# Shaping a nanobody against a DUF1488 protein

A phenylalanine sits near the very end of the target chain, offering a binder a broad, oily ring in a site otherwise rich in polar and acidic side chains. The target is a DUF1488 family protein from Burkholderiaceae, possibly a single domain of it, and the binder is a nanobody. All structures here are computed rather than measured, as is every verdict on whether a change helps, harms or leaves binding alone.

Target sequence: MSYEQTPGTLPIEISHDVRFTLTIDGVEQRFVISREALEDHFGYEVGRIGAAVEAFGRGKVRIFEVAVRKPNIGETDSIVITTFDF

Starting nanobody: QVQLVESGGGLVQAGDSLTLSCAASGRTSSIYRMGWFRQHPGKEREFVASIRWSDGSTYYADSVKGRFTISRDDVKNMVYLQMNSLKPEDTAVYYCAALTYSLDSDGYPLPAYWGQGTQVTVSS

Structure prediction before any mutation:
Amino acid sequence: MSYEQTPGTLPIEISHDVRFTLTIDGVEQRFVISREALEDHFGYEVGRIGAAVEAFGRGKVRIFEVAVRKPNIGETDSIVITTFDF
Amino acid sequence: QVQLVESGGGLVQAGDSLTLSCAASGRTSSIYRMGWFRQHPGKEREFVASIRWSDGSTYYADSVKGRFTISRDDVKNMVYLQMNSLKPEDTAVYYCAALTYSLDSDGYPLPAYWGQGTQVTVSS
Repeated sequence: MSYEQTPGTLPIEISHDVRFTLTIDGVEQRFVISREALEDHFGYEVGRIGAAVEAFGRGKVRIFEVAVRKPNIGETDSIVITTFDF
Repeated sequence: QVQLVESGGGLVQAGDSLTLSCAASGRTSSIYRMGWFRQHPGKEREFVASIRWSDGSTYYADSVKGRFTISRDDVKNMVYLQMNSLKPEDTAVYYCAALTYSLDSDGYPLPAYWGQGTQVTVSS
């Protein structure tokens, strides 16, 4: 199995969560990782601009490992990753 | 090391309210977050709500925001899910889950502990 951040995309904060896109074995899949997961596992400090994306960057390797194991890749528009996935 | 028991499920009508309870026992001092998931027939479990034990901060799935409230009693190690304005699409088995600080031998968090589930059925 191969995966990478989809070329031409960047992680972005949306409604306090972080949205990112992976290409997994040639299939593009959007994900959203919850603010709670970033707080619990990757040092997100609420109240500072850019903190959510910085926390995402600290956890990128582990977040991608979790993301590619989620069910229904390629079958839905977006997959949510919560603190319970770690 | 942690056991979770849900209660309070049942058959109700659309528009009704229902409160689920989850009792945690065992090595509960290591719990840092508890939450609720639900599983519709033939589908994967989906997240409903969670509460962080240290400060009581909450997080909700979009589908239940404004209708469901998660709360806790940290003395009794209880978590509650108040479900208001129930709809037929809320019909599911509801599971309590708990996360602990414990790590496996490779330094990864241990998987969540789960209860056995409680059925909620909402008729129209």

Residues are numbered sequentially along each chain, without an antibody numbering scheme. That phenylalanine is the target's F84, and the nanobody initially surrounds it with R33, F37, F47, S50, A97 and L99. The binder's R33 and R52 also form salt bridges with an acidic target helix carrying E36, E39 and D40. Each variant changes the nanobody and is compared with the parent, the best design up to that point.

## The loops around F84

Y108F, in CDR3, is strongly disfavored by the calculation. The tyrosine lies against the target's R62, and phenylalanine keeps the ring while dropping the hydroxyl, yet the variant cannot be placed reliably on the target. The parent shows no hydrogen bond from that hydroxyl, so the contacts do not explain the size of the effect.

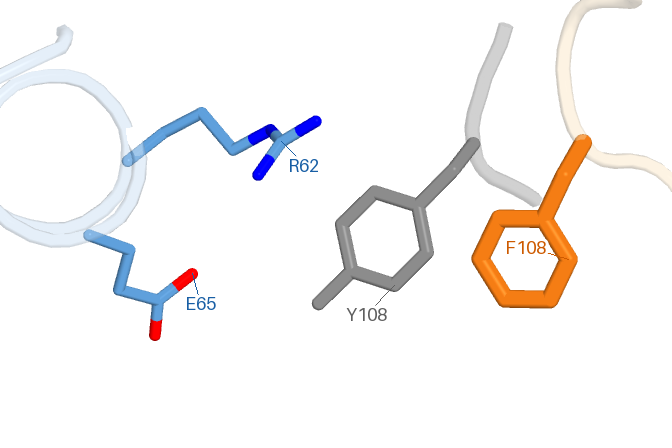
Y108F near the target's R62 and E65, with the old side chain in gray, the new one in orange and target residues in blue. The close-ups each come from a single predicted structure, whose polar contacts are dashed; a bond that most other predictions lack is treated as absent in the text.

G35F, in CDR1, brings a large predicted loss. The glycine only grazes the target's F84, and with phenylalanine no dependable binding arrangement emerges. A second ring might seem a natural partner for F84, but it probably takes up room that the target's own ring needs.

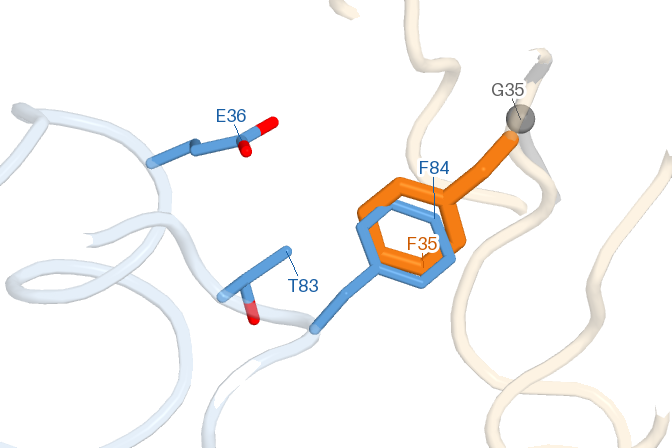
G35F laid onto the parent's pose, with the target's E36, T83 and F84.

Y32L/L99K/P109M is predicted to improve binding and becomes the parent. In CDR1, L32 rests against the target's D40 as the tyrosine did. In CDR3, K99 gives up the leucine's contact with T83 but stays against F84 and hydrogen-bonds to the backbone of the target's F86. M109 settles against the target's H41, which proline only brushed.

Elsewhere, the binder's R33 gains a salt bridge to E39, while its F47 leaves F84 and its S50 loses a hydrogen bond to E36. Lysine plausibly suits position 99 by combining a greasy stem with a polar tip, but no single change can take the credit.

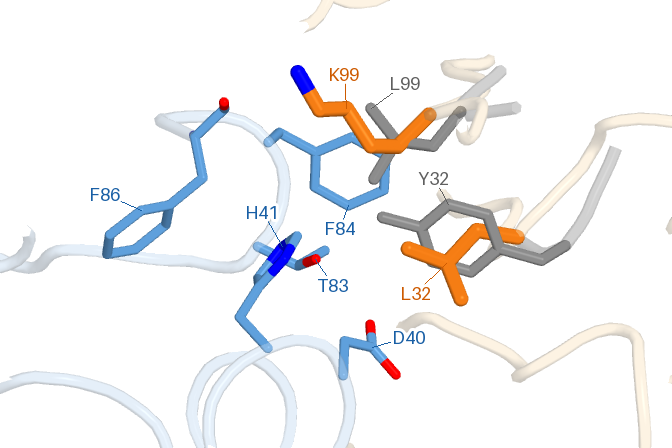
L99K and Y32L beside the target's D40, H41, T83, F84 and F86.

## The acidic helix and CDR3

R33T, in CDR1, is computed to be highly unfavorable in this parent. The arginine forms salt bridges with the target's E36, E39 and D40 and leans on T83. Threonine is short and neutral, and here the model finds no convincing placement, perhaps because nothing compensates for the missing charge pairs.

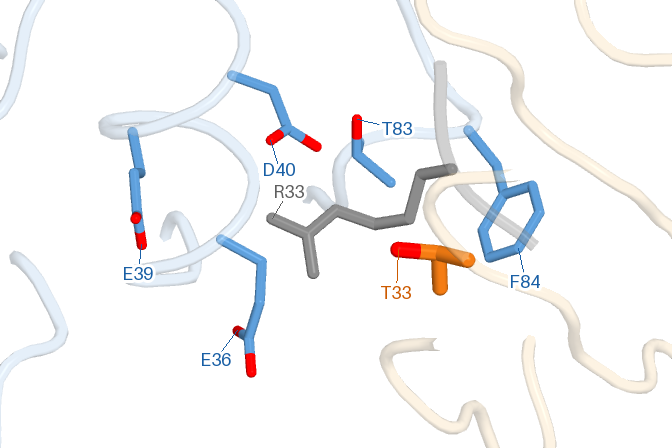
R33T with the target's E36, E39, D40, T83 and F84.

With A98P, in CDR3, predicted affinity is much lower. The alanine makes only glancing contact with the target's F84, yet the proline variant has no well-defined complex. Proline restricts the backbone and removes an amide hydrogen, so it may distort the base of the loop.

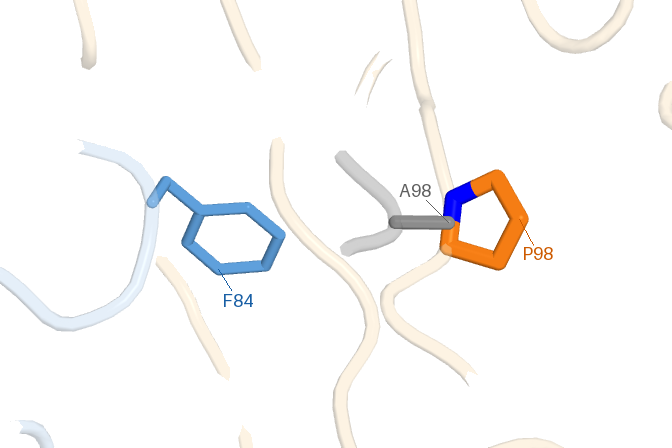
A98P next to the target's F84.

R52P/Y59N/M109E is predicted to impair binding severely. In this parent's CDR2, R52 just reaches the target's E39 and D40, while Y59 hydrogen-bonds to D17 and lies along S34, R35 and E36. The binder's M109 contacts H41. The variant's docking is uncertain; a stiffened loop, a missing ring and an extra acid near an acidic helix could each contribute.

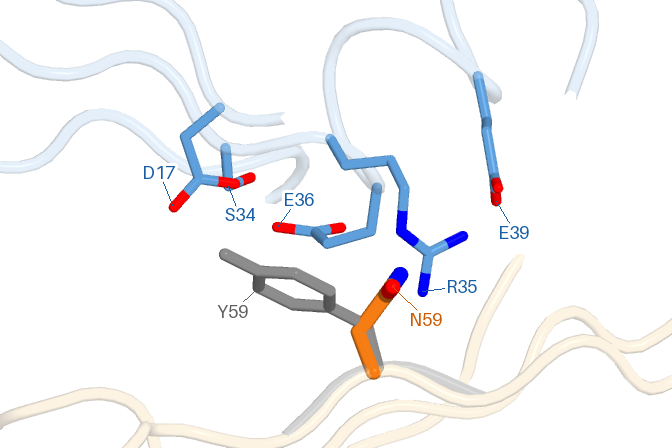
Y59N laid onto the parent's pose, with the target's D17, S34, R35, E36 and E39.

The calculation heavily disfavors K99G. Lysine supplies contact with the target's F84 and a hydrogen bond to the F86 backbone, whereas the glycine variant finds no reliable fit. Both leucine and lysine cover F84 from this position, so removing the side chain probably leaves a gap, and it may loosen CDR3 too.

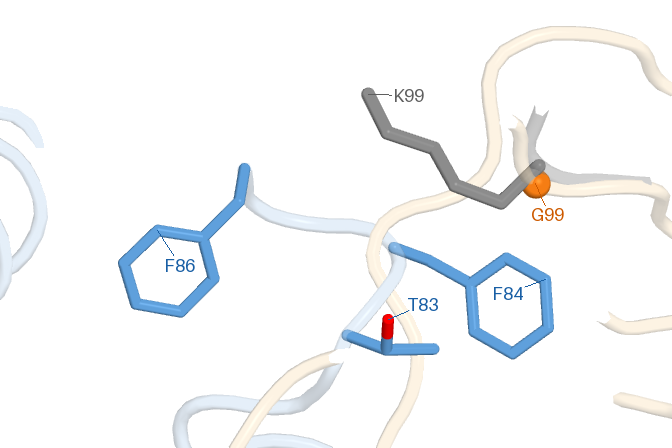
K99G laid onto the parent's pose, with the target's T83, F84 and F86.

Y101K, also in CDR3, gives a predicted gain and is carried forward. Neither residue makes lasting contact with the target, although the binder's S50 recovers its hydrogen bond to the target's E36. Added positive charge may suit this acidic surface, or the loop may settle differently, but direct contacts offer no explanation.

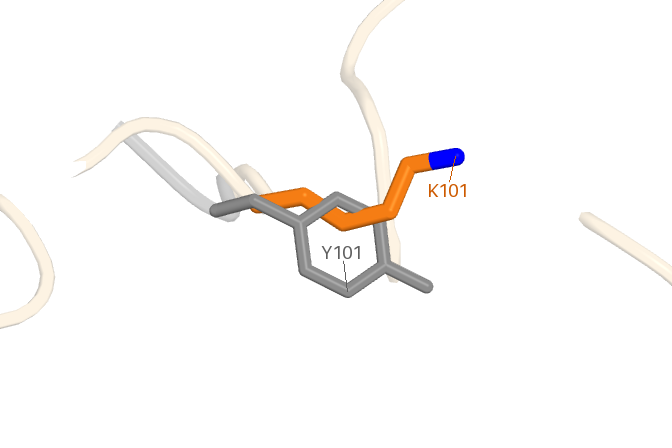
Y101K, with no target residue close enough to be drawn.

## CDR1 and CDR2 along the helix

R33L/S50D/R52F is computed to be very unfavorable. Both arginines form salt bridges with the target's acidic helix in the parent, and S50 hydrogen-bonds to E36 while touching F84. The variant, which has no trustworthy placement, swaps both positive charges for hydrophobic groups and puts an acid at a position facing E36. That looks like a poor electrostatic match, though the individual effects cannot be separated.

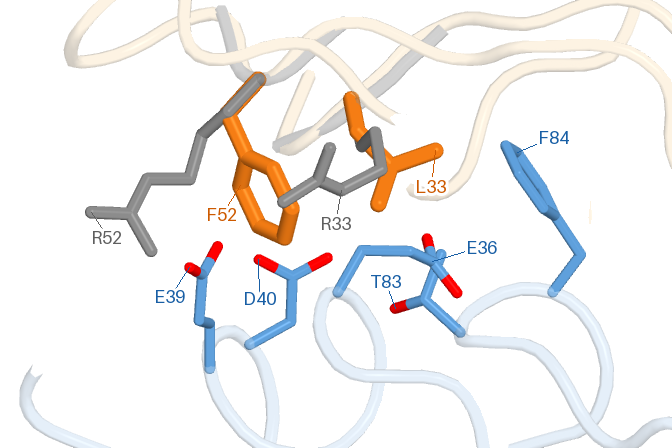
R33L and R52F laid onto the parent's pose, with the target's E36, E39, D40, T83 and F84.

R33T, now made in the parent carrying K101, is strongly favored by the calculation and becomes the new parent. The arginine's salt bridges disappear, but threonine hydrogen-bonds to the target's E36 and keeps contact with T83 and F84. The nanobody shifts on the target: its framework E46 gains a hydrogen bond to N72, its F47 meets V80, and its R52 lies against E36. Meanwhile, the binder's L32 leaves D40, and S50 leaves both E36 and F84.

The shorter side chain seems to permit a different seating, with R52 still pairing with the acids. Only Y101K separates this variant from the earlier, disfavored R33T, and the contacts do not show why it matters so much. A substitution's verdict can depend on its background.

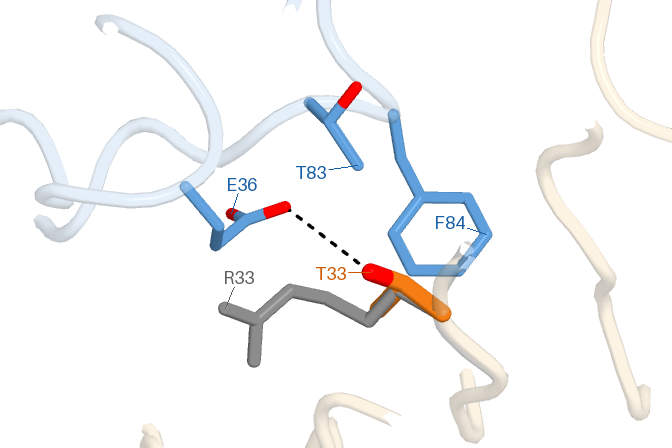
R33T with the target's E36, T83 and F84, the old binder laid onto the new pose.

Y59E, in CDR2, leads to a steep predicted loss. Tyrosine hydrogen-bonds to the target's D17 and the R35 backbone, and lies across D17, S34 and V80. Glutamate keeps the S34 contact but brings its negative charge close to D17, and the binder's D62 loses its hydrogen bond to the S78 backbone. Repulsion probably compounds the loss of the tyrosine's own interactions.

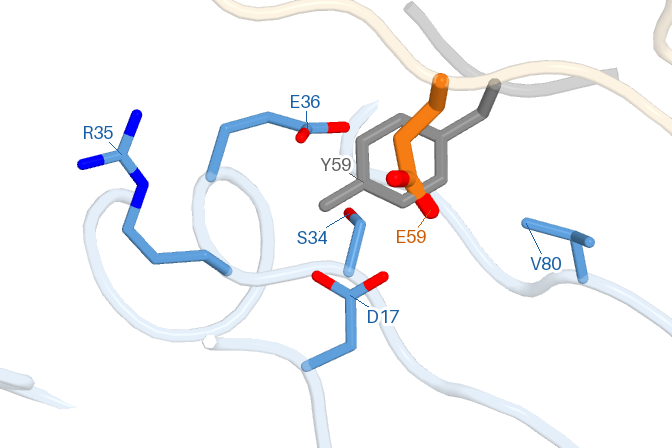
Y59E among the target's D17, S34, R35, E36 and V80.

## Between F84 and the helix

Predicted affinity is far lower with A97D, at the base of CDR3. The alanine sits against the target's F84, and the aspartate variant yields no credible complex. A carboxylate pressed against a hydrophobic ring would have to shed water with little in return, which likely makes a small nonpolar residue the better fit.

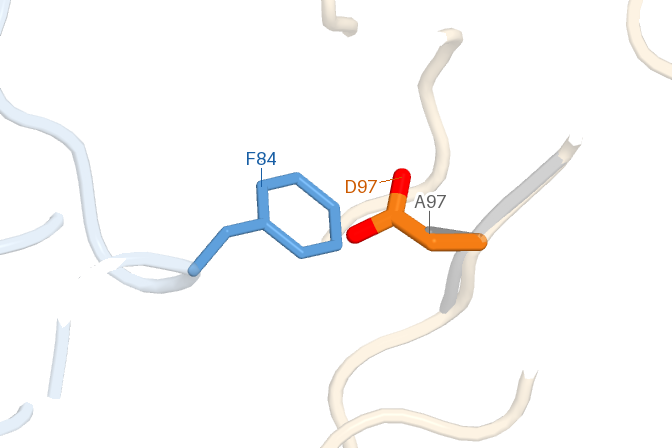
A97D laid onto the parent's pose, beside the target's F84.

R52N is predicted to impair binding greatly. The arginine runs along the target's E36 and forms salt bridges with E39 and D40. Asparagine has neither its reach nor its charge, and the binding arrangement becomes uncertain. With threonine at position 33, R52 appears to be the main electrostatic anchor on this helix.

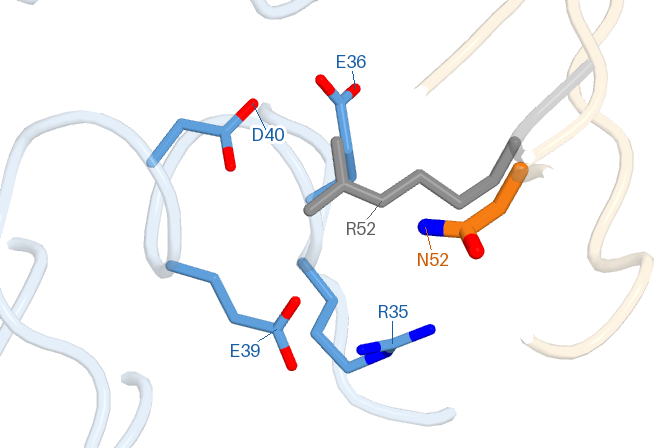
R52N facing the target's R35, E36, E39 and D40.

T33R/D106S/A112P is markedly disfavored by the calculation. R33 restores salt bridges to the target's E36, E39 and D40. In CDR3, position 106 stays clear of the target, and P112 touches F84 as alanine did.

The nanobody shifts again. Its L32 and S50 regain D40 and F84, respectively, and its T58 backbone hydrogen-bonds to R35, but the contacts of E46 with N72, F47 with V80 and R52 with E36 vanish. This largely undoes the seating gained with threonine, suggesting that extra salt bridges do not make up for it, although the CDR3 changes may also contribute.

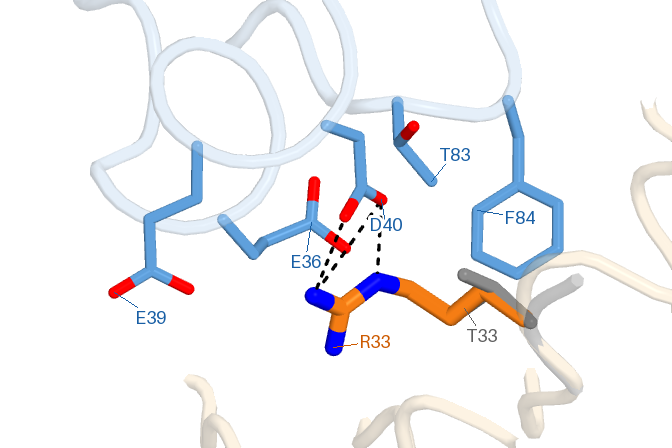
T33R with the target's E36, E39, D40, T83 and F84, the old binder laid onto the new pose.

T100S/Y108N/M109P, all in CDR3, comes with a large predicted loss. Positions 100 and 108 have no persistent target contact before or after. Methionine at 109 reaches the target's D40 and H41, while proline keeps only H41. That seems too little to explain the result, and an altered loop shape may be involved.

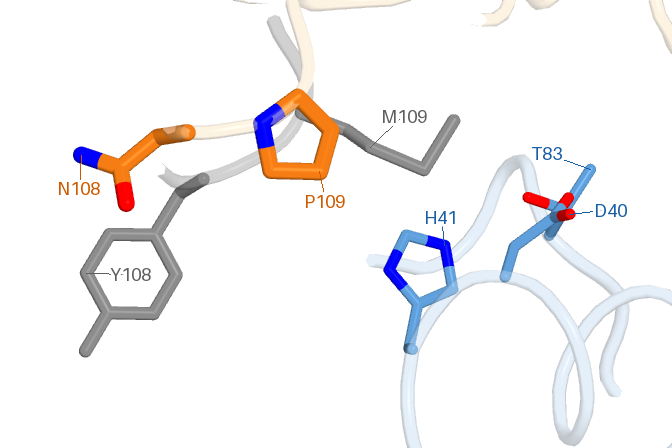
M109P and Y108N near the target's D40, H41 and T83.

R52Y/A98W/K99N is computed to be deeply unfavorable, and its position on the target is unresolved. Tyrosine cannot reproduce the salt bridges from R52 to the target's E39 and D40. Tryptophan adds bulk where A98 skims F84, and asparagine shortens the side chain that lay against T83 and F84. Any of these could be responsible.

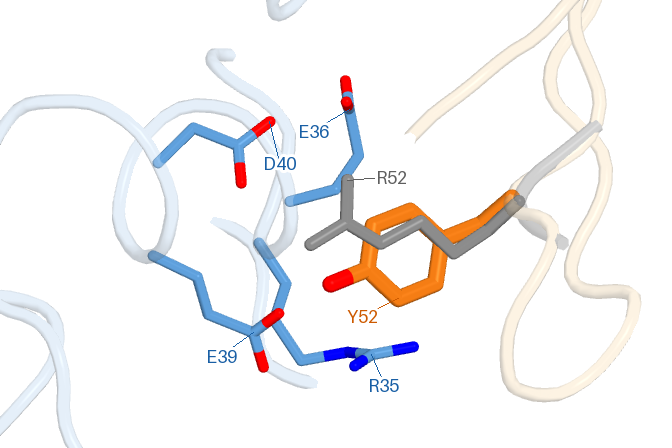
R52Y laid onto the parent's pose, with the target's R35, E36, E39 and D40.

## CDR2 and the strand at D17

Y59F is predicted to weaken binding substantially. The ring still contacts the target's D17, S34 and V80 and adds V32 and T82, but the hydrogen bonds to D17 and the R35 backbone are gone. The binder's K99 gains a hydrogen bond to the T83 backbone and its L110 meets D40, while its T33 leaves F84 and its E46 and D62 lose their hydrogen bonds to N72 and the S78 backbone. Since only a hydroxyl is removed, that group probably helps hold the whole nanobody in register.

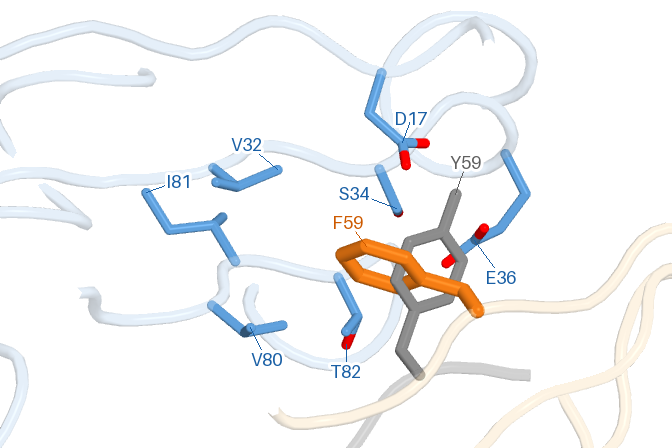
Y59F with the target's D17, V32, S34, E36, V80, I81 and T82.

For T33D/R52K/Y59Q, predicted affinity is much lower, and no reliable complex forms in the model. Aspartate puts a negative charge where threonine hydrogen-bonded to the target's E36. Lysine keeps the charge facing E39 and D40 but lacks arginine's broad hydrogen-bonding head, and glutamine gives up the ring that covered D17, S34 and V80. The combination cannot tell us whether lysine alone would serve.

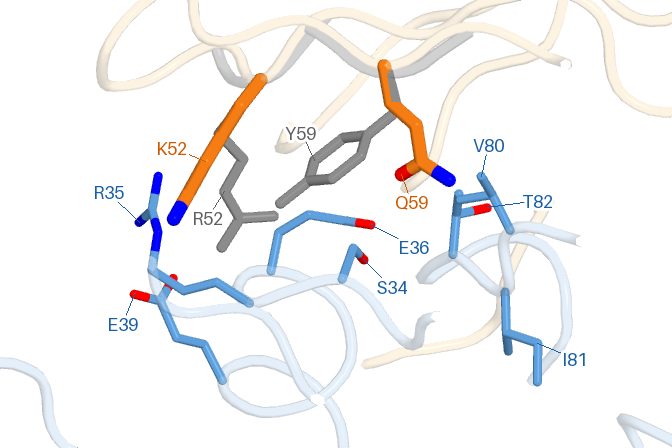
Y59Q and R52K laid onto the parent's pose, with the target's S34, R35, E36, E39, V80, I81 and T82.

## What this target wants

The best design overall carries Y32L/R33T/L99K/Y101K/P109M. It is strongly favored over the starting nanobody by the calculation, and its interface is modelled with confidence.

Final nanobody: QVQLVESGGGLVQAGDSLTLSCAASGRTSSILTMGWFRQHPGKEREFVASIRWSDGSTYYADSVKGRFTISRDDVKNMVYLQMNSLKPEDTAVYYCAAKTKSLDSDGYMLPAYWGQGTQVTVSS

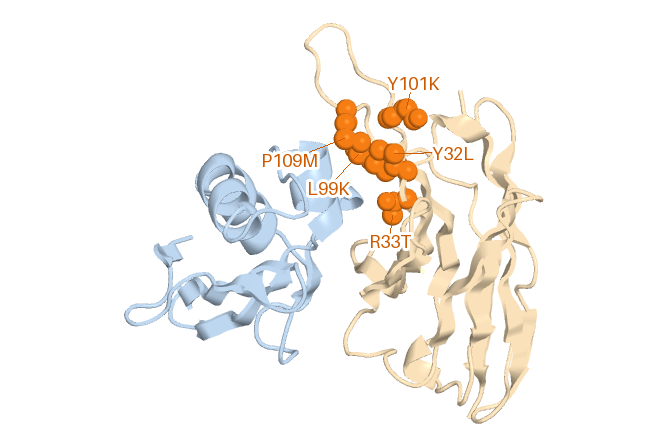
The whole final complex, with the target in pale blue, the binder in pale orange and side chains that differ from the start as orange spheres.

Around the target's F84, the predictions favor a snug lining from the binder's T33, F37, A97, K99 and A112. Position 97 appears to need a small nonpolar residue, and 99 a substantial aliphatic side chain. Bulk at 35, proline at 98, charge at 97 and glycine at 99 are all disfavored.

On the acidic helix, they favor arginine at 52 to pair with E39 and D40, and a compact threonine at 33 to hydrogen-bond with E36, the latter only with K101 present. M109 covers the target's D40 and H41. At 59 they favor tyrosine, with its ring against S34 and V80 and its hydroxyl available to D17.

The modelled interface extends through the binder's D55 and S57 to the target's R35, and through framework residues E44, E46, F47 and D62 to the stretch from P71 to T82, though none of these binder positions was varied. The predictions favor preserving this broad seating over adding salt bridges at its expense, and keeping new acids away from the target's D17 and E36.